# A nanobody against an ABM domain-containing protein

A phenylalanine on a strand of the target, an ABM domain-containing protein, lay within reach of all three CDR loops of the starting nanobody. Helical residues and a loop rich in proline and glycine flanked it. Every structure here was computed, and every statement about binding rests on prediction, not measurement.

Target sequence: MIVVANRVPVTKGYEREFEKRFDHRLSVVERMPGFIRNEILRPIQGDYYILMTHWESQETFEAWTQSEEFKQVHASMAPKEMCPGPNGFEIHEVILVSEKRP

Starting nanobody: QWQLVESGGGLVQAGGSLRLSCTASGFKFVLYSMGWYRQTAGNEREWVAFISLFFQTYYADSVKGRFTISRDNAKNTVYLQMNSLKPEDTAVYYCAAGEDPDDPKDASSYEYWGQGTPVTVSS

Backbone model:
């Protein structure tokens, strides 16, 4: 299982407009083979959002980035005024999961 | 063994177009952001364009509106479409790959470099 973090700088005052862009992306990526879950993290402190996706394997994430669906979702960029970029990204393997006991 | 191989350079008249290609092997291309740089004799390398693994694109002011960077992840290839070429675009063009360049303009953020392809724009 891997976690892909996409750190997206967003200009102050564009938060609501930026957050509206996720509806289309979520419906597409959620159907991809090997997708586990997506989390959208709004900064409480700082100016980066984090778009976190969880995949069964690196291979399933790579297949997503090669797909026509990925090209379609990324066909248009957010305006530079809203997202001045560049985005940072990190890819990690999950080696341990610990959850709250019921 | 990693490789970045540029192609598509050559001689072209001012106002003309060229398309550069850079094909990657020996590393996971889809996990890399890609950049194009250029260098003229006696000068440092100049950043030209950048494309992230999420297809976000950024350009130097001197080429904005004339050049387009794109990538084809299925072919492990990044492209630079150069239109409305000017004599000042004459340079050796290099492609570069970096996993997470903090600054697309900072050449030290890129791990892999091609050998370059020369472009000459005649007046």
């Amino acid at each position: 299982m891997i976690v892909v973090a996409n750190r997206v700088p967003v200009t102050k005052g564009y938060e609501r407009e930026f957050e509206k862009r996720f509806d289309h992306r979520l419906s597409v990526v959620e159907r991809m083979p090997g997708f586990i879950r997506n989390e959208i993290l709004r900064p409480i402190q700082g100016d980066y959002y984090i778009l976190m996706t969880h995949w069964e394997s690196q291979e399933t994430f790579e297949a997503w980035t090669q797909s026509e669906e990925f090209k379609q979702v990324h066909a248009s960029m957010a305006p530079k005024e809203m997202c001045p970029g560049p985005n940072g990204f990190e890819i990690h393997e999950v080696i341990l999961v610990s959850e709250k006991r019921p | 063994q990693w490789q970045l191989v540029e192609s598509g350079g050559g001689l072209v008249q001012a106002g003309g177009s060229l398309r550069l290609s850079c094909t990657a092997s020996g590393f996971k291309f889809v996990l890399y952001s890609m950049g194009w740089y250029r260098q003229t004799a006696g000068n440092e390398r100049e950043w030209v364009a950048f494309i992230s693994l999420f297809f976000q694109t950024y350009y130097a002011d001197s080429v904005k509106g004339r050049f387009t960077i794109s990538r084809d992840n299925a072919k492990n290839t990044v492209y630079l479409q150069m239109n409305s070429l000017k004599p000042e675009d004459t340079a050796v063009y290099y492609c570069a790959a970096g996993e997470d360049p903090d600054d697309p303009k900072d050449a030290s953020s890129y791990e892999y470099w091609g050998q370059g392809t020369p472009v000459t724009v005649s007046s």

Numbering is sequential along each chain and follows no antibody scheme. The phenylalanine was target F89. Each mutant was made from, and compared with, the best design so far, called the incumbent.

## 1. T57F

Binder T57, in CDR2, made a backbone hydrogen bond to target K80. Phenylalanine was expected to leave affinity about the same and was not kept. The ring rested against target M77, but the hydrogen bond disappeared, perhaps an even trade.

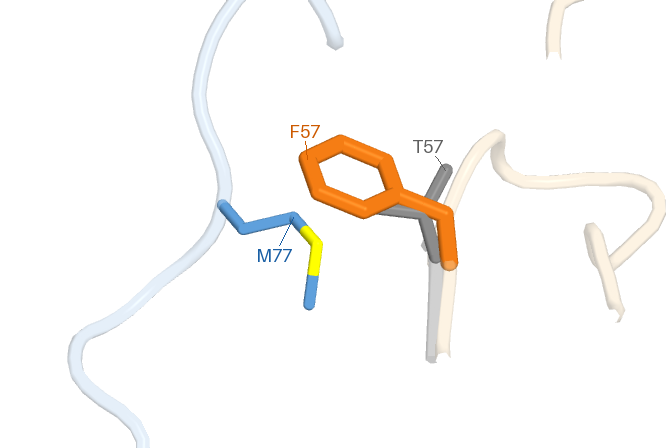
T57F beside target M77, with the old side chain gray, the new one orange and the target residue blue. In every panel, a dashed line is a polar contact in that particular model; the text follows the consensus of the predictions, so the two can differ.

## 2. L53F

Binder L53, in CDR2, lay against target F89. Enlarging it to phenylalanine was expected to reduce affinity sharply. No reliable complex emerged, possibly because the rigid ring overfilled a space suited to leucine.

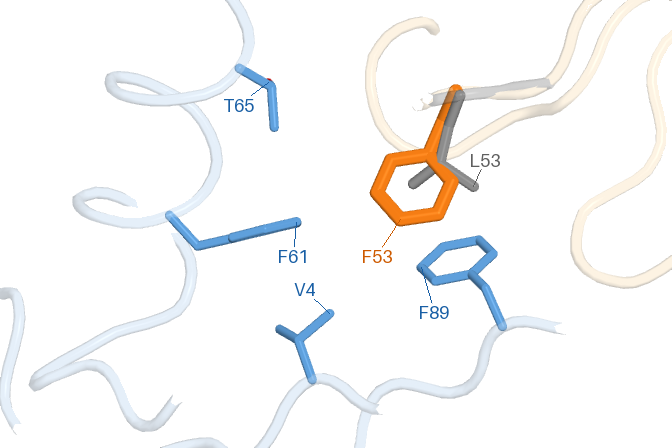
L53F with target V4, F61, T65 and F89.

## 3. L31I

In CDR1, binder L31 contacted target F61 and I91. A large loss of affinity was predicted for its isomer, isoleucine, and the binder's placement became uncertain. Since both are hydrophobic, branching next to the backbone probably spoiled the fit.

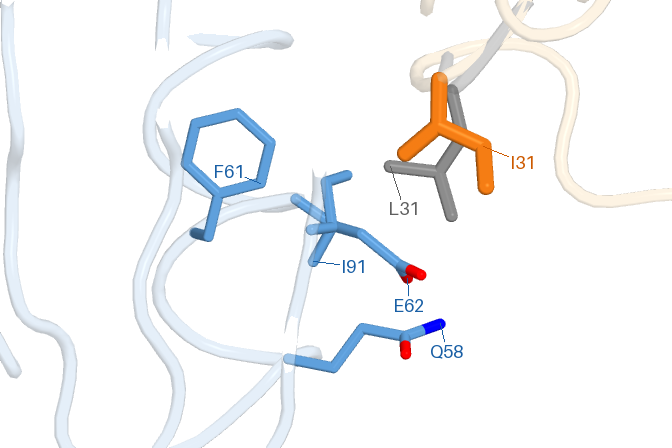
L31I laid onto the earlier design's pose, with target Q58, F61, E62 and I91.

## 4. F54S

Binder F54, in CDR2, sat among target N6, F70, H74 and F89. Serine was expected to reduce affinity greatly. The model found no dependable arrangement, and a small polar group presumably left this largely aromatic pocket unfilled.

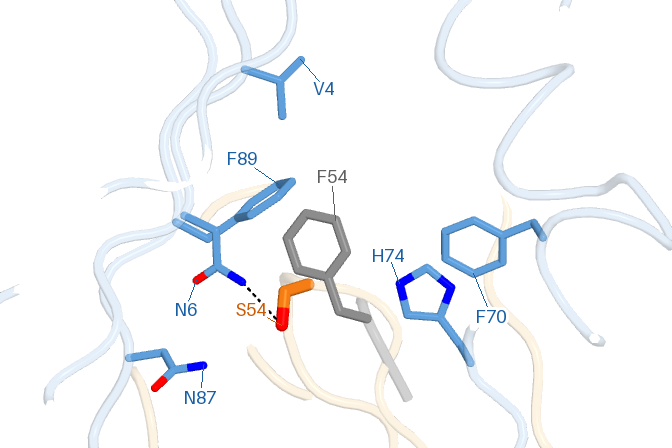
F54S with target V4, N6, F70, H74, N87 and F89.

## 5. S33D

Binder S33, in CDR1, only grazed target F89. With aspartate, expected affinity fell steeply and the complex could not be modelled with confidence. Burying a carboxylate beside a nonpolar ring may have cost hydration without supplying a partner.

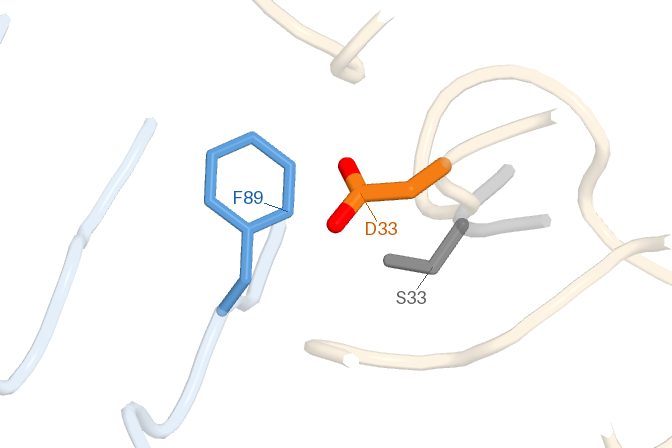
S33D beside target F89.

## 6. F55Y

Binder F55, in CDR2, leaned on the target's helical residues F70, K71 and H74. Tyrosine was expected to enhance affinity, and this mutant became the incumbent. The ring still met F70 and H74, though not K71 in this model. A hydroxyl may suit a partly exposed position, but no new contact explained the gain.

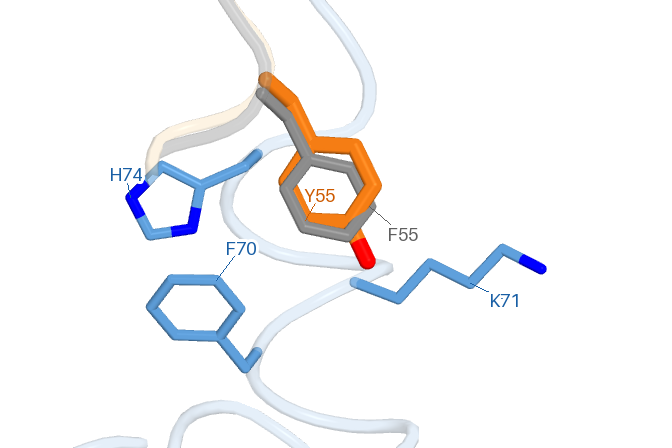
F55Y with target F70, K71 and H74.

## 7. L31D

Aspartate replaced binder L31, the neighbour of target F61 and I91. The substitution was expected to reduce affinity severely. It gave no trustworthy pose, consistent with forcing a shorter, charged side chain against a hydrophobic patch.

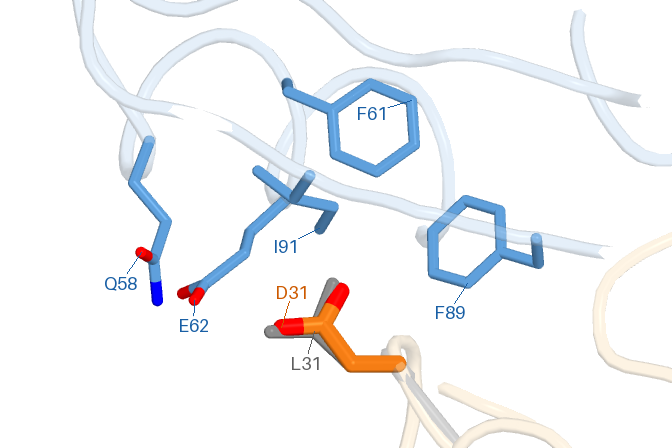
L31D laid onto the earlier design's pose, with target Q58, F61, E62, F89 and I91.

## 8. Q56I

Binder Q56, in CDR2, touched target M77 and N87 and hydrogen-bonded to the latter. Predicted affinity was far lower with isoleucine, and the binding geometry was unresolved. Isoleucine lacks glutamine's reach and amide, either of which may have mattered.

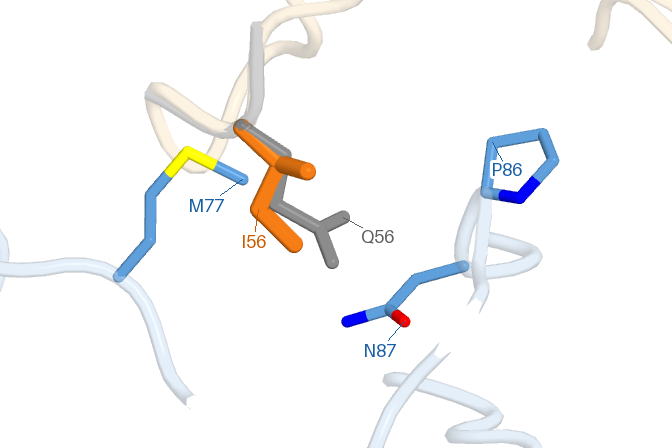
Q56I laid onto the earlier design's pose, with target M77, P86 and N87.

## 9. F54L

Leucine took the place of binder F54 among target N6, F70, H74 and F89. A large reduction in affinity was expected, and no convincing complex formed. Hydrophobicity alone apparently could not replace a broad, flat ring.

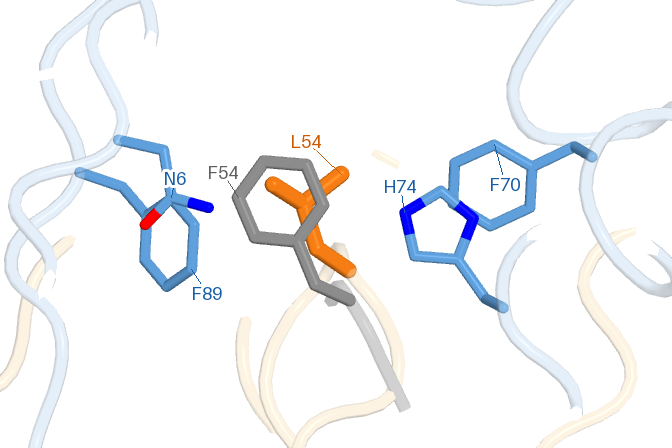
F54L with target N6, F70, H74 and F89.

## 10. D102T

Binder D102, in CDR3, had no consistent contact with the target. Threonine was expected to enhance affinity and was carried forward with F55Y. It only brushed target P86, too little to explain the gain; removing a charge from an acidic loop may have helped.

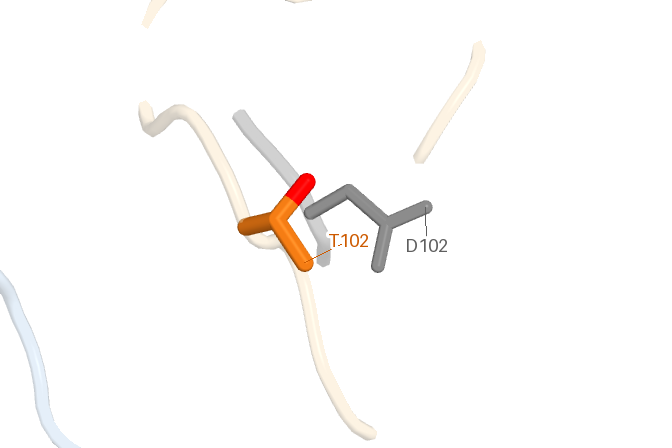
D102T, with no target residue close enough to draw.

## 11. Y55T

In the incumbent, binder Y55 lay along target F70, K71 and H74. Shortening it to threonine lowered expected affinity drastically and left the pose in doubt. Threonine probably could not cover the helix surface that phenylalanine and tyrosine both reached.

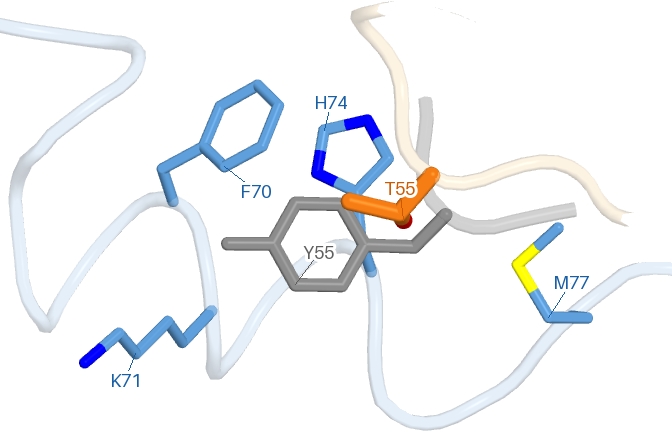
Y55T with target F70, K71, H74 and M77.

## 12. F54T

Binder F54 now contacted target N6, F70, N87 and F89. Threonine was expected to reduce affinity. Of those contacts it kept only F89, again suggesting an underfilled pocket. The contacts did not explain why the penalty was milder than for serine or leucine, which were tried in earlier incumbents.

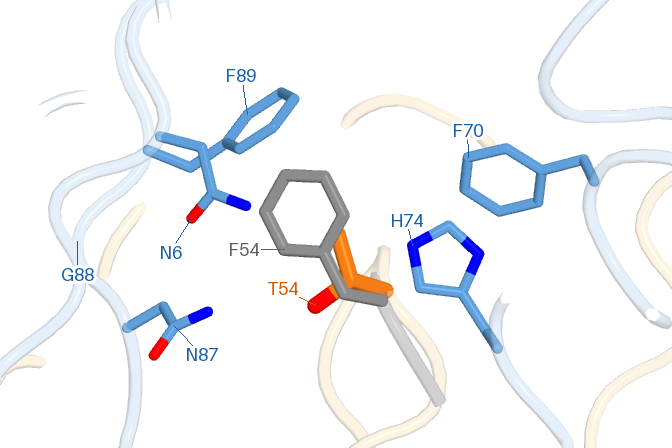
F54T with target N6, F70, H74, N87, G88 and F89.

## 13. F54Y

This substitution added a hydroxyl to binder F54, still against target N6, F70, N87 and F89. Expected affinity hardly moved, so phenylalanine stayed. Tyrosine met target N6, F70, H74 and F89, while binder D100 gained contact with target G88. The aromatic ring seemed to be the feature that counted.

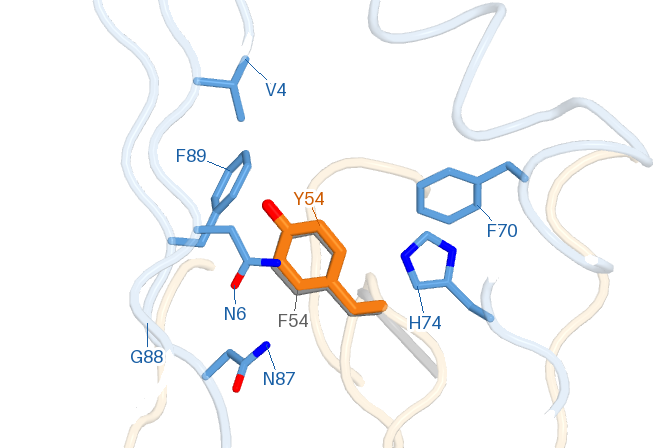
F54Y with target V4, N6, F70, H74, N87, G88 and F89.

## 14. L31R

Binder L31, here resting on target F61 and F89, became arginine. The mutant was expected to lose much of its affinity and could not be placed reliably. With isoleucine and aspartate also disfavoured, the patch appeared to select for both leucine's shape and its nonpolar character.

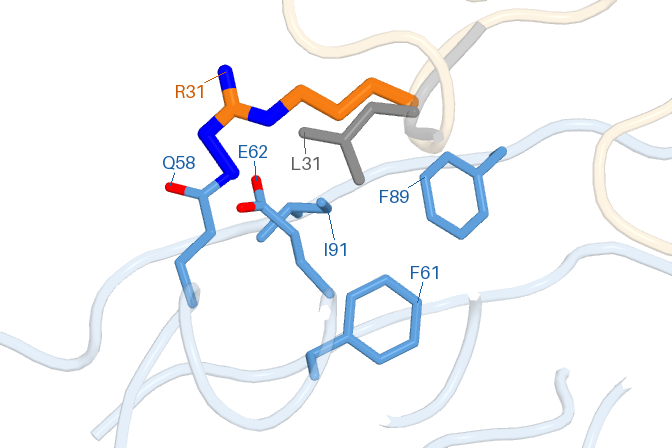
L31R with target Q58, F61, E62, F89 and I91.

## 15. P101V

Binder P101, in CDR3, made glancing contact with target P86. Valine was expected to enhance affinity greatly and joined F55Y+D102T in the incumbent. It merely skimmed target P86 and N87. Elsewhere, binder Y58 gained contact with target P84, and binder D100 approached the like-charged target E90. Releasing proline's backbone constraint may have let the binder settle better, since valine's own contacts explained little.

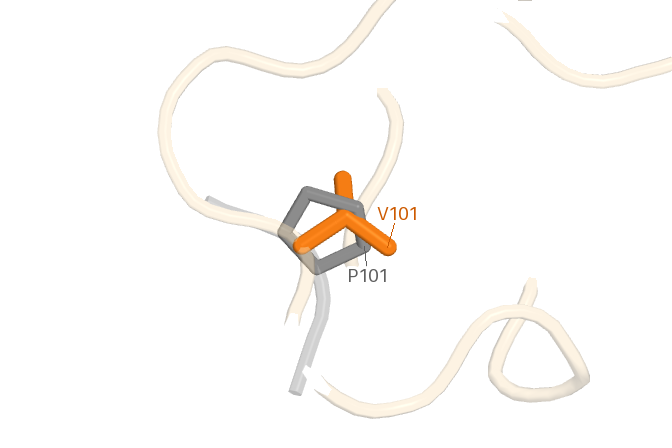
P101V, with no target residue near enough to show.

## 16. E99M

Binder E99, in CDR3, scarcely reached target F89. No appreciable change in affinity was expected from methionine, and the incumbent stood. Methionine settled against F89, but binder Y58 lost target P84, possibly cancelling the benefit.

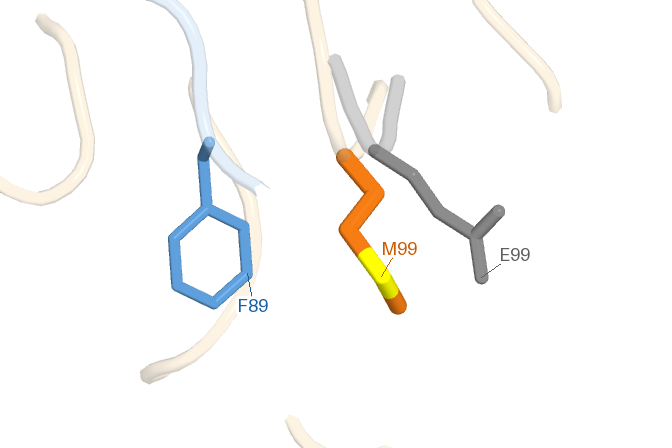
E99M beside target F89.

## 17. F50L

Binder F50, in CDR2, pressed against target P86. Leucine was expected to reduce affinity. It preserved that contact, but binder F54 lost target N87, and binder Q56 lost its hydrogen bond to the N87 backbone. Binder L31 also shifted from target F89 to I91. The larger ring may have held the wider interface in register.

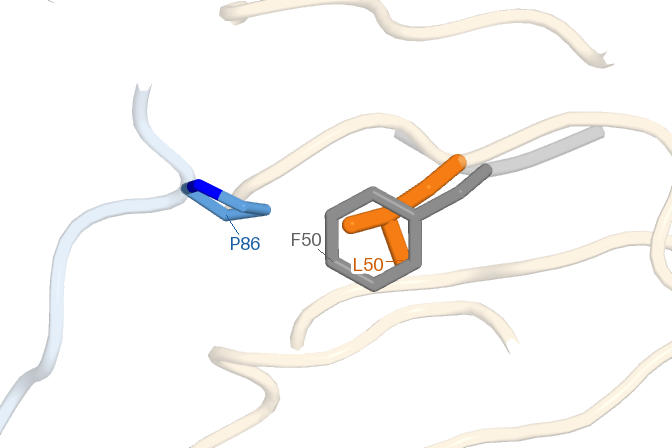
F50L beside target P86.

## 18. T102K

Binder T102 lightly touched target R7, P86, N87 and G88. With lysine, a reduction in affinity was expected, so threonine remained. The new positive charge lay near target R7, suggesting repulsion, and binder Y58 lost its contact with target P84.

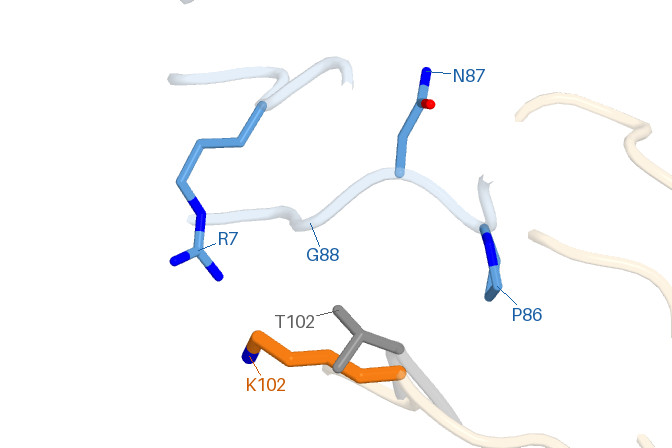
T102K with target R7, P86, N87 and G88.

## What this target wants from a binder

The best design was F55Y+P101V+D102T, a combination expected to enhance affinity greatly over the start.

Final nanobody: QWQLVESGGGLVQAGGSLRLSCTASGFKFVLYSMGWYRQTAGNEREWVAFISLFYQTYYADSVKGRFTISRDNAKNTVYLQMNSLKPEDTAVYYCAAGEDVTDPKDASSYEYWGQGTPVTVSS

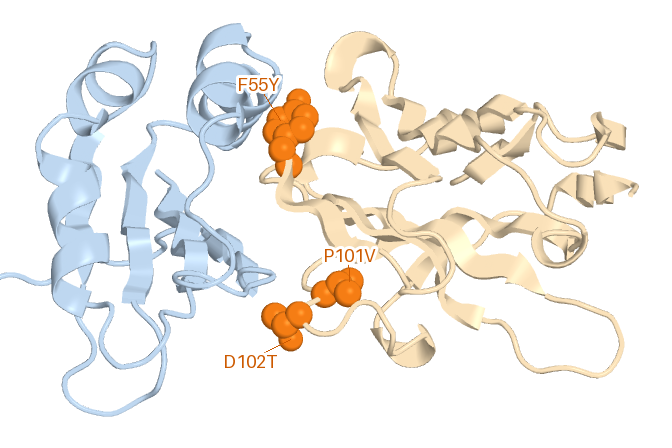
The whole final complex, with the target pale blue, the binder pale orange and the side chains of F55Y+P101V+D102T as orange spheres.

The predictions favoured a closely fitted hydrophobic centre around target F89. On the binder, that meant leucine at 31 and 53, phenylalanine or tyrosine at 54, and a ring at 55, preferably tyrosine, along the target helix. Facing target P86 and N87, they favoured phenylalanine at binder position 50 and a hydrogen-bonding glutamine at 56.

The confidently modelled final interface also included salt bridges from binder K28 to target E62 and from binder D100 to target R7, while binder Y58 lay along target P84, G85 and P86. Those binder positions were never varied, so their individual worth remained untested.

In CDR3, the predictions preferred valine to proline at 101, and neutral threonine to aspartate or lysine at 102, although neither position made much direct contact. They disfavoured charge at binder 31 or 33, branching next to the backbone at 31, extra bulk at 53, loss of a ring at 50, 54 or 55, and a positive charge beside target R7.